Q: The target is a Pseudomonadota acyl carrier protein: MSESDRLVPKLVSLLEDFTQDWDRDSEAPMTRDTKLLADLGFESIDIIQLLVAIEQDITHKKVPFDQLLMSKGRYVDDLSIGQIADFLAQHTA

The starting antibody Fv, with heavy chain (HC) and light chain (LC) each numbered sequentially, is: VH: EVQLQQSGAELVKPGSSVKISCKTSGDTRTRYLINWVKQSHGKSLEWIGNIYHGNGYTRYNQKFKGKATLTVDKSSSTAYIQLNSLTSEDSAVYYCARERTGSSRTTVNIFVYWGQGTTLTVSS VL: DIVMTQSPASLSASVGDTVTITCRASEFIYFGATWYQQKQGGSPQLLVYAFGIREDAVPSRFSGSGSGTQFSLKINRLQPEDFGTYYCQHAFSSPLAFGGGTKLEIK

Folding the sequences together gives this model.
């Protein structure tokens, strides 16, 4: 079991707290493939708030999230839980 | 649409207290911070503090501890700032401002929604 | 506490000009500076946040850049509606602080 796989439950827990009173289907399980914008209804500003919460509650240290949000000089279109978990595993191990 | 409506302008005497309200409409969410900002002479912006709508937990800029008290009435979706022991230095425009959404544990302070401002004049 | 030092305090420019406003943080800011516009008689309005992301409906002629302690807001092809006061802010730790503001005036 990879460090990324161990992070997924922590990210799901934080995302459930974040989206608790949003209009979404709360019975659909969140998985590694769940997309923040497409599946959870995040707006771009909500992603930033989530990343701050990840530093506070999961990593407890600064993480270079500009590298997560940017690919080849462009903002990524969306992020999955798995992409976040993989990134965190690379930068906190 | 989320809108923040503040109470009207206040003209008060030195030494008195005032309570300014900020009502949120157009949103059923409760998990967000309401922030208060002072603007002196139409330029300088100072963060006073914030309050979490969901449970009333507060954070204050140390400069304003004892001057300002933040409260919330969840049933009316209204946040309040009370300013005490007023002097001419408290004369300013006071804004409420709000993030889109968050939690009581997150200290993200990007102000997406702003009230129209409340002018406070303290005159002898 | 993080101090945001904004420059210039005022700036005169013509419609069509390109202008740059700068902001320096006293400490490293990981999520970047936040920028607000305040027009005469109005409330501040969000323009740009974190890493240079524009708020919805903000024209593409506004761009934020910078990292660490040095940040800038660039406005290309100034329009009449762009005149007003601009503020930077650090937004991700307490206590919050704003820059001193930059008044952008028509030349």
């Amino acid at each position: 079991m990879s460090e990324s796989d161990r992070l997924v439950p922590k990210l799901v827990s934080l995302l459930e707290d974040f989206t608790q009173d949003w209009d979404r289907d709360s019975e659909a399980p969140m998985t590694r493939d769940t997309k923040l914008l497409a599946d959870l209804g995040f707006e771009s500003i909500d992603i930033i708030q989530l990343l701050v919460a990840i530093e506070q509650d999961i990593t407890h240290k600064k993480v270079p999230f500009d590298q997560l949000l940017m690919s080849k000089g462009r903002y990524v279109d969306d992020l999955s839980i798995g992409q976040i978990a993989d990134f965190l595993a690379q930068h906190t191990a | 649409e989320v809108q923040l409506q503040q109470s009207g302008a206040e003209l008060v005497k030195p030494g008195s207290s005032v309570k300014i309200s900020c009502k949120t409409s157009g949103d059923t969410r409760t998990r967000y911070l309401i922030n208060w900002v002072k603007q002196s002479h139409g330029k300088s912006l100072e963060w006073i503090g914030n309050i979490y709508h969901g449970n009333g937990y507060t954070r204050y800029n140390q400069k304003f501890k004892g001057k300002a008290t933040l409260t919330v009435d969840k049933s009316s979706s209204t946040a309040y700032i009370q300013l005490n022991s007023l002097t001419s230095e408290d004369s300013a425009v006071y804004y409420c401002a709000r993030e889109r959404t968050g939690s009581s544990r997150t200290t993200v302070n990007i102000f997406v929604y702003w009230g129209q401002g409340t002018t406070l004049t303290v005159s002898s | 506490d993080i101090v945001m030092t904004q420059s210039p305090a005022s700036l005169s420019a013509s419609v069509g000009d390109t202008v740059t406003i700068t902001c320096r943080a006293s400490e490293f800011i990981y999520f970047g500076a936040t920028w607000y516009q305040q027009k005469q008689g109005g409330s501040p309005q969000l323009l740009v946040y974190a890493f240079g992301i524009r708020e919805d409906a903000v024209p593409s002629r506004f761009s934020g850049s910078g990292s660490g302690t040095q940040f800038s807001l660039k406005i290309n092809r100034l329009q009449p509606e762009d005149f007003g006061t601009y503020y930077c802010q650090h937004a991700f730790s307490s206590p919050l602080a704003f820059g001193g503001g930059t008044k952008l005036e028509i030349k």

A: Every structure and outcome here is a computational prediction, with no experiment to confirm it.

Q: What does HC S103L do in CDR-H3, where the serine only grazes target D17?

A: It is predicted to destabilize the complex severely. No reliable binding pose emerges, so the leucine's contacts are unknown. There may be too little room for a branched side chain.

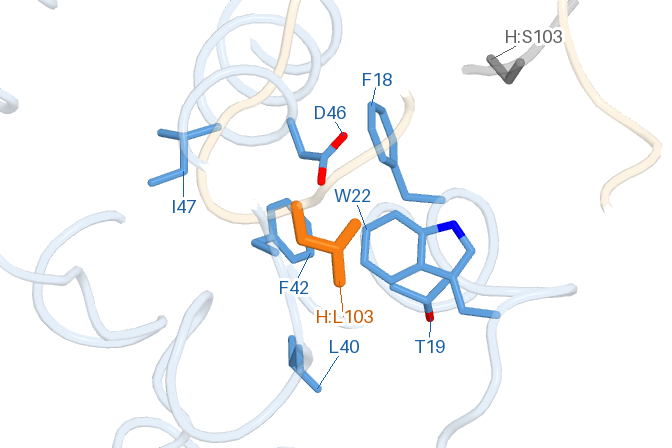
HC S103L is overlaid on the earlier pose near target F18, W22 and D46, with the old side chain gray, the new one orange and target residues blue. Throughout, dashed lines are the polar contacts of just the one model drawn; the discussion ignores those that don't recur across predictions.

Q: LC F51, in CDR-L2, lies against target D66 and L69, and its backbone hydrogen-bonds to target Y75. What about F51K?

A: Predicted binding is greatly reduced, and the complex cannot be placed with confidence. Lysine might seem a match for D66, but this partly hydrophobic patch probably needs the ring's nonpolar surface.

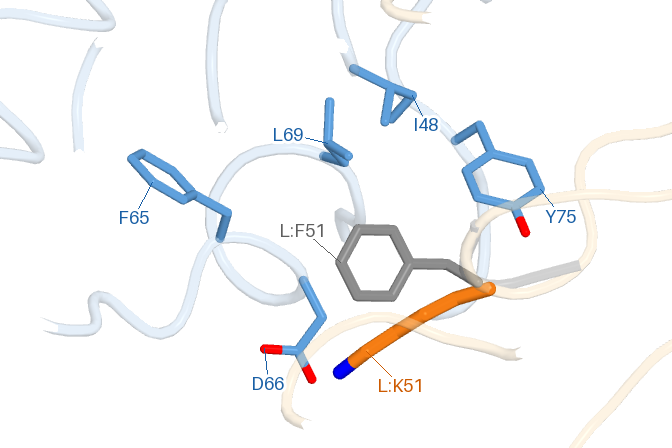
LC F51K is overlaid on the earlier pose beside target D66, L69 and Y75.

Q: HC R100, in CDR-H3, forms salt bridges with target E43 and D46 and touches target I45. How does R100F fare?

A: It is predicted to diminish binding. Phenylalanine meets target F18, W22 and Q49 instead, with a backbone hydrogen bond to Q49. The salt bridges vanish, as do HC R31's hydrogen bonds to target D17 and Q20. Aromatic contact apparently cannot replace charge pairing here.

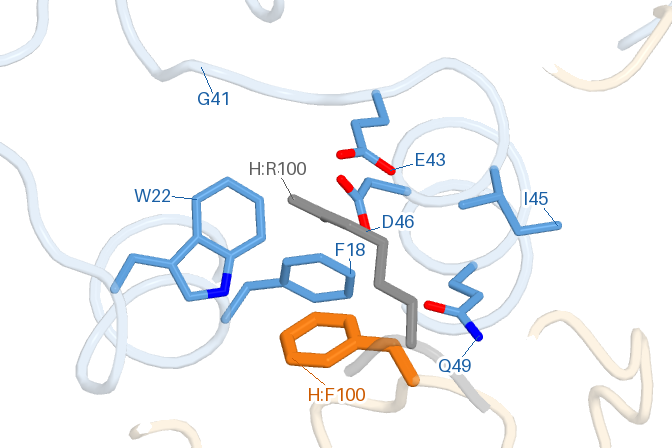
HC R100F is shown with target F18, W22, E43, D46 and Q49.

Q: What if HC S103, with its faint contact to target D17, is changed by S103G?

A: Predicted binding is essentially unchanged, so the starting design remains the current lead. Glycine makes no lasting contact. Taken with the leucine result, this suggests that small size matters more than the hydroxyl.

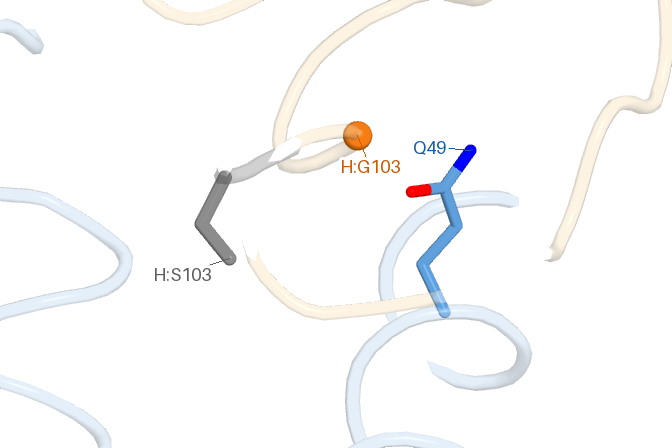
HC S103G is shown near target Q49, with the old binder overlaid on the new pose.

Q: In CDR-L1, LC Y30 rests against target K62. What comes of Y30N?

A: Predicted binding is improved, and this variant becomes the current lead. Asparagine keeps the K62 contact and hydrogen-bonds to target E55 and the backbone of target V63, while LC F28 also reaches K62. A short amide seems well placed for polar partners that tyrosine misses.

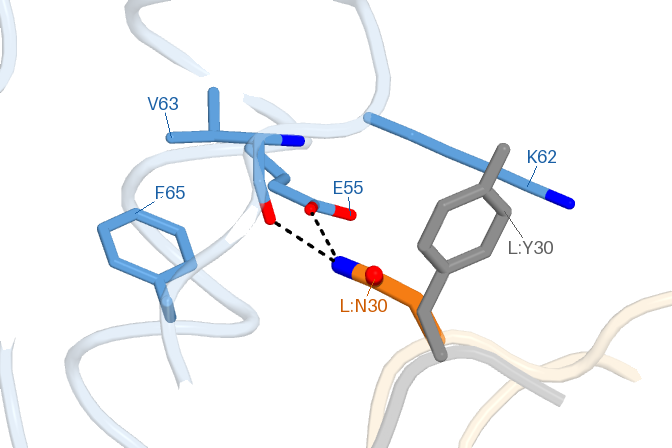
LC Y30N is shown with target E55, K62 and V63.

Q: LC A91, in CDR-L3, has no consistent contact with the target. What happens with A91W?

A: Predicted binding stays about level, and the alanine is kept. Tryptophan reaches target I48, Q49 and V52, and CDR-H3 gains some backbone hydrogen bonds. However, LC F92 loses target I48, HC R100 loses target I45, and HC T101 loses its bond to Q49. The gains and losses plausibly cancel.

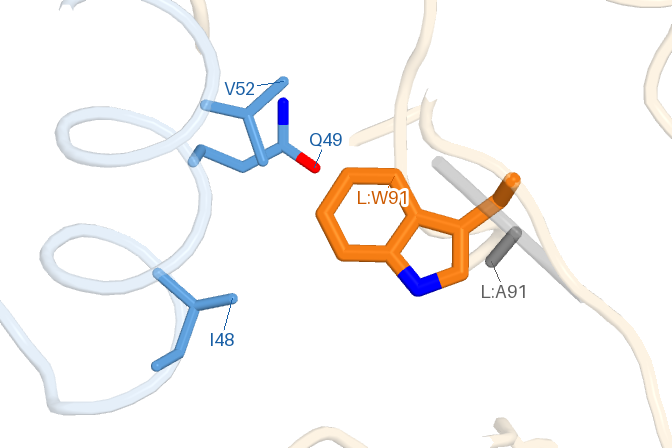
LC A91W is shown with target I48, Q49 and V52.

Q: Framework residue LC Y49 covers target S44, I45 and I48 and hydrogen-bonds to the I45 backbone. What is the effect of Y49R?

A: A large drop in binding is predicted. Arginine offers only a hydrogen bond to S44, and LC I53 loses its contact with I48. Those target isoleucines likely favor a broad ring over a flexible, charged side chain.

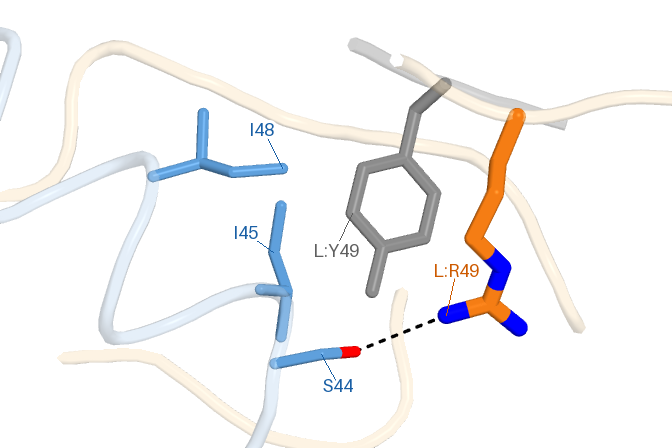
LC Y49R is shown with target S44, I45 and I48.

Q: HC T101, in CDR-H3, touches and hydrogen-bonds to target W22, and its backbone bonds to target Q49. And T101D?

A: This substitution is predicted to destabilize the complex markedly. The antibody adopts a different pose, with the aspartate making no persistent contact. A negative charge may be unwelcome beside tryptophan on an already acidic surface.

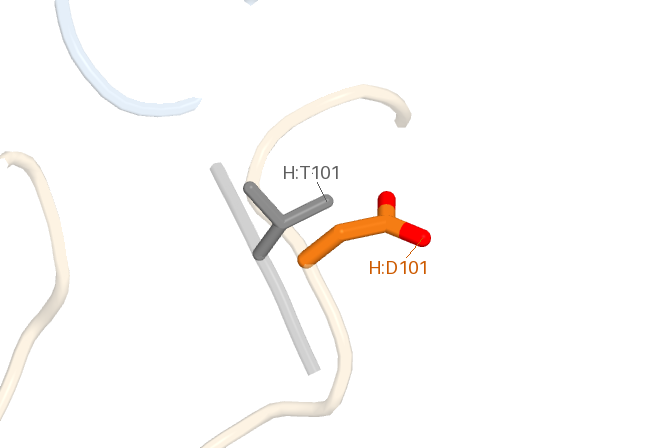
HC T101D is shown with the old binder overlaid on the new pose and no target residue close enough to draw.

Q: LC I29, in CDR-L1, does not consistently touch the target. Where does I29L lead?

A: It is predicted to boost binding and joins LC N30 in the current lead. Leucine makes no regular contact either, and LC F28 loses target K62, so the contacts do not explain the gain. An effect on loop shape is one possibility.

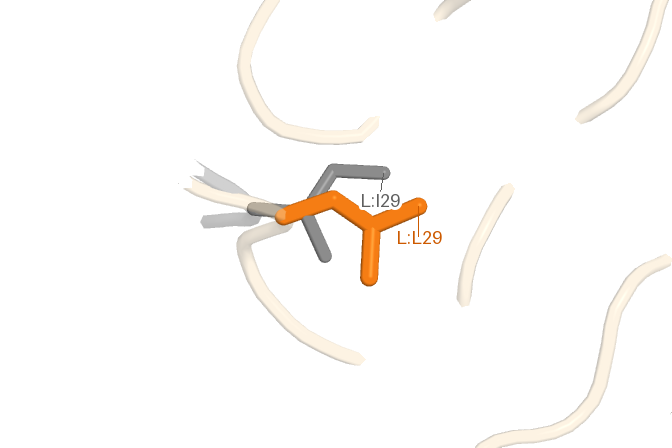
LC I29L is shown with no target residue close enough to draw.

Q: LC N30 hydrogen-bonds to target E55 and the V63 backbone, and touches target K62. What does N30R do?

A: Predicted binding is sharply reduced, even though arginine forms a salt bridge with E55 and keeps the other partners. Elsewhere, some contacts appear, but LC F31 loses E55 and LC F51 loses target I48. The longer side chain may unsettle its neighbors, or its charge may sit poorly beside K62.

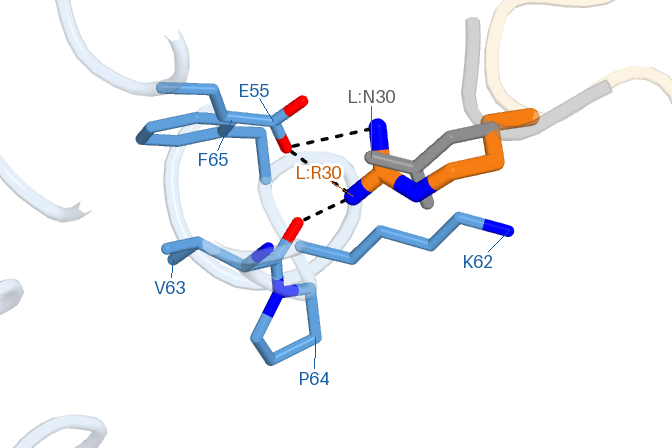
LC N30R is shown with target E55, K62 and V63.

Q: How does LC Y49H compare, given the tyrosine's contacts with target S44, I45 and I48?

A: Histidine is predicted to diminish binding, though less than arginine. It touches only I45, without the backbone hydrogen bond, and LC I53 again loses I48. The smaller ring probably cannot span the same patch.

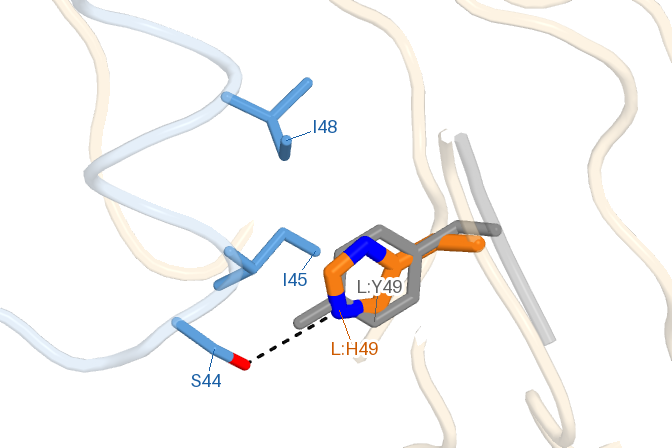
LC Y49H is shown with target S44, I45 and I48.

Q: LC N30 engages target E55, K62 and V63. What if N30Y restores the tyrosine, now next to LC L29?

A: The reversal is predicted to destabilize the complex. Tyrosine touches K62 alone, which supports the idea that asparagine's hydrogen bonds, made with little bulk, are its advantage.

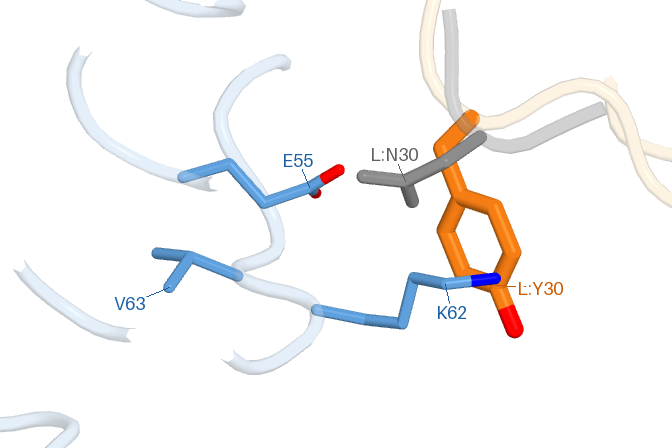
LC N30Y is shown with target E55, K62 and V63.

Q: In CDR-H1, HC R29 leans against target D21. What follows from R29L?

A: Predicted binding is reduced. Leucine still touches D21, so the contacts offer little explanation. Arginine's charge may help near this acidic residue even without a salt bridge.

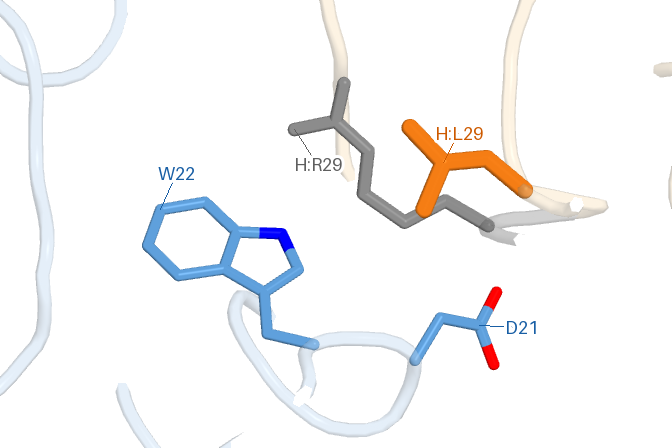
HC R29L is shown with target D21 and W22.

Q: HC T106, in CDR-H3, has no stable contact with the target. What about T106V?

A: It is predicted to stabilize the complex and is carried into the current lead. Valine settles against target Q49, and LC F28 regains target K62. Swapping a hydroxyl for a methyl keeps the shape and probably lets the side chain lie more comfortably along the target helix.

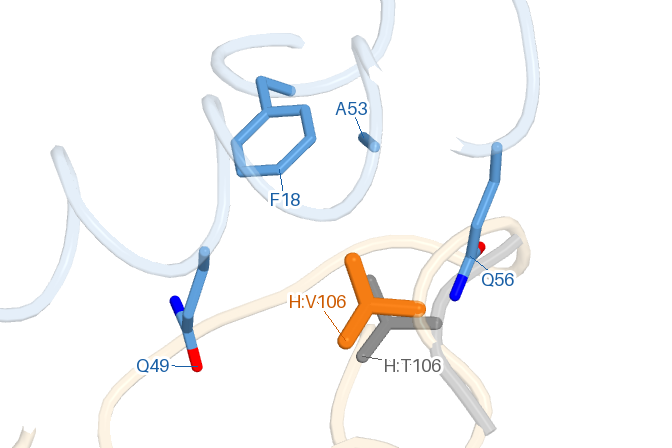
HC T106V is shown with target F18, Q49, A53 and Q56.

Q: Next door, HC R105 touches target L14 and forms salt bridges with target D17 and D57. How does R105K turn out?

A: Predicted binding holds roughly steady, and the arginine stays. Lysine keeps L14 and the D57 salt bridge, loses D17 and adds target A53. Either long, positive side chain appears adequate.

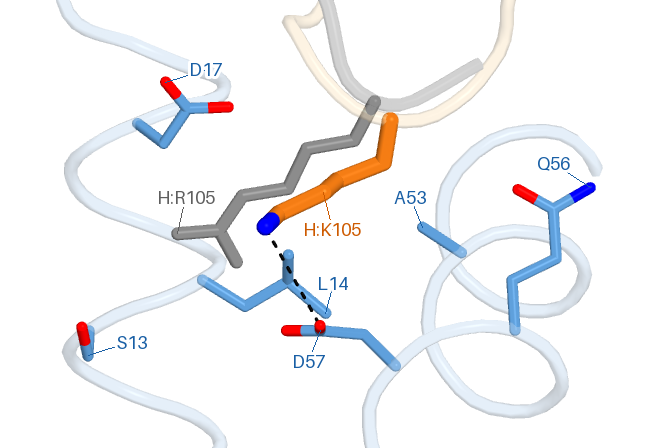
HC R105K is shown with target L14, D17, A53 and D57.

Q: What happens when LC Y49D replaces the tyrosine lying across target S44, I45 and I48?

A: It is predicted to diminish binding drastically, leaving no trustworthy pose. Like arginine and histidine, aspartate lacks tyrosine's broad ring, and it would presumably put a charge against the isoleucines.

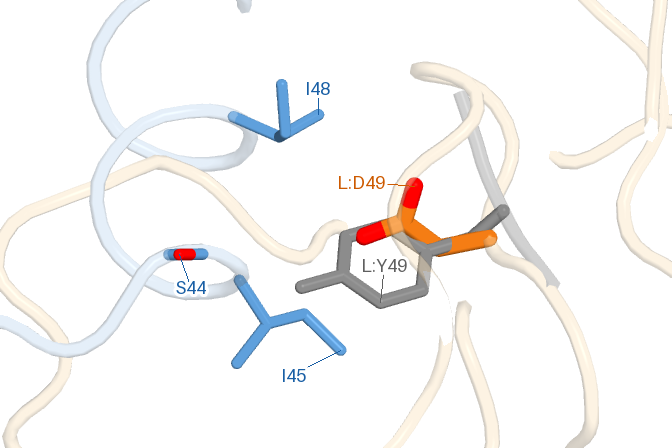
LC Y49D is overlaid on the earlier pose beside target S44, I45 and I48.

Q: And HC R29Y, where the arginine contacts target D21?

A: Predicted binding is reduced. Tyrosine touches both D21 and target W22, and HC S103 gains a hydrogen bond to target D17, so lost contact is not an evident cause. As with leucine, the missing positive charge may be responsible.

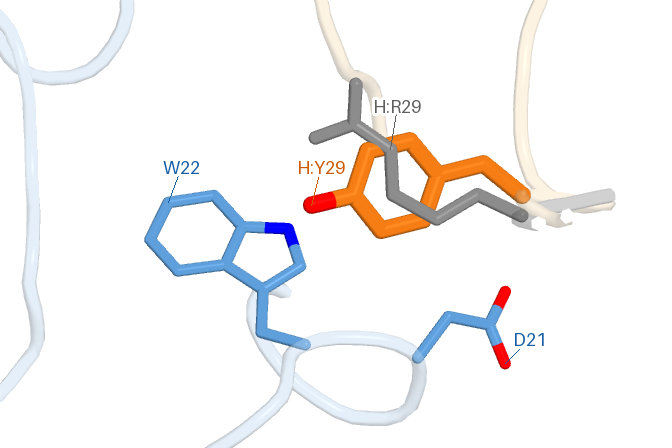
HC R29Y is shown with target D21 and W22.

Q: Which design comes out best overall?

A: The one combining LC Y30N, LC I29L and HC T106V. Its predicted binding is greatly improved over the start, and its interface is modelled with confidence. Its sequence is: VH: EVQLQQSGAELVKPGSSVKISCKTSGDTRTRYLINWVKQSHGKSLEWIGNIYHGNGYTRYNQKFKGKATLTVDKSSSTAYIQLNSLTSEDSAVYYCARERTGSSRVTVNIFVYWGQGTTLTVSS VL: DIVMTQSPASLSASVGDTVTITCRASEFLNFGATWYQQKQGGSPQLLVYAFGIREDAVPSRFSGSGSGTQFSLKINRLQPEDFGTYYCQHAFSSPLAFGGGTKLEIK

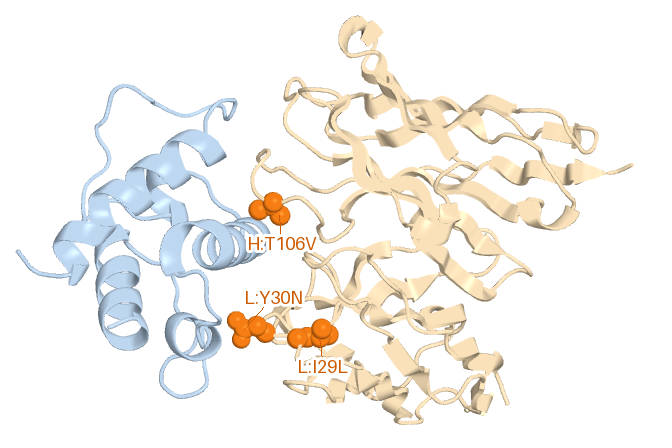
The final complex is shown with the target pale blue, the binder pale orange and the side chains that differ from the start as orange spheres.

Q: What does this target want from a binder?

A: The predictions favor positive charge on the heavy chain, facing the target's acidic residues: HC R100 at E43 and D46, arginine or lysine at HC 105 by D57, and HC R29 near D21. HC R31 also pairs with target D17, though no variant tests it.

On the light chain, they favor aromatic rings over the target's hydrophobic surface: LC Y49 on I45 and I48, and LC F51 by F65 and L69. The untested LC F31 and F92 also cover this area, around target V52.

The finer preferences are a compact amide at LC 30 for target E55 and the V63 backbone, leucine at LC 29, valine at HC 106 against target Q49, and a small residue at HC 103.

The predictions argue against charged or smaller replacements for LC Y49, lysine at LC 51, aspartate at HC 101, bulk at HC 103 or LC 30, and uncharged residues at HC 29 or 100. A new contact or salt bridge alone does not ensure better predicted binding, since neighboring contacts can be lost in the exchange.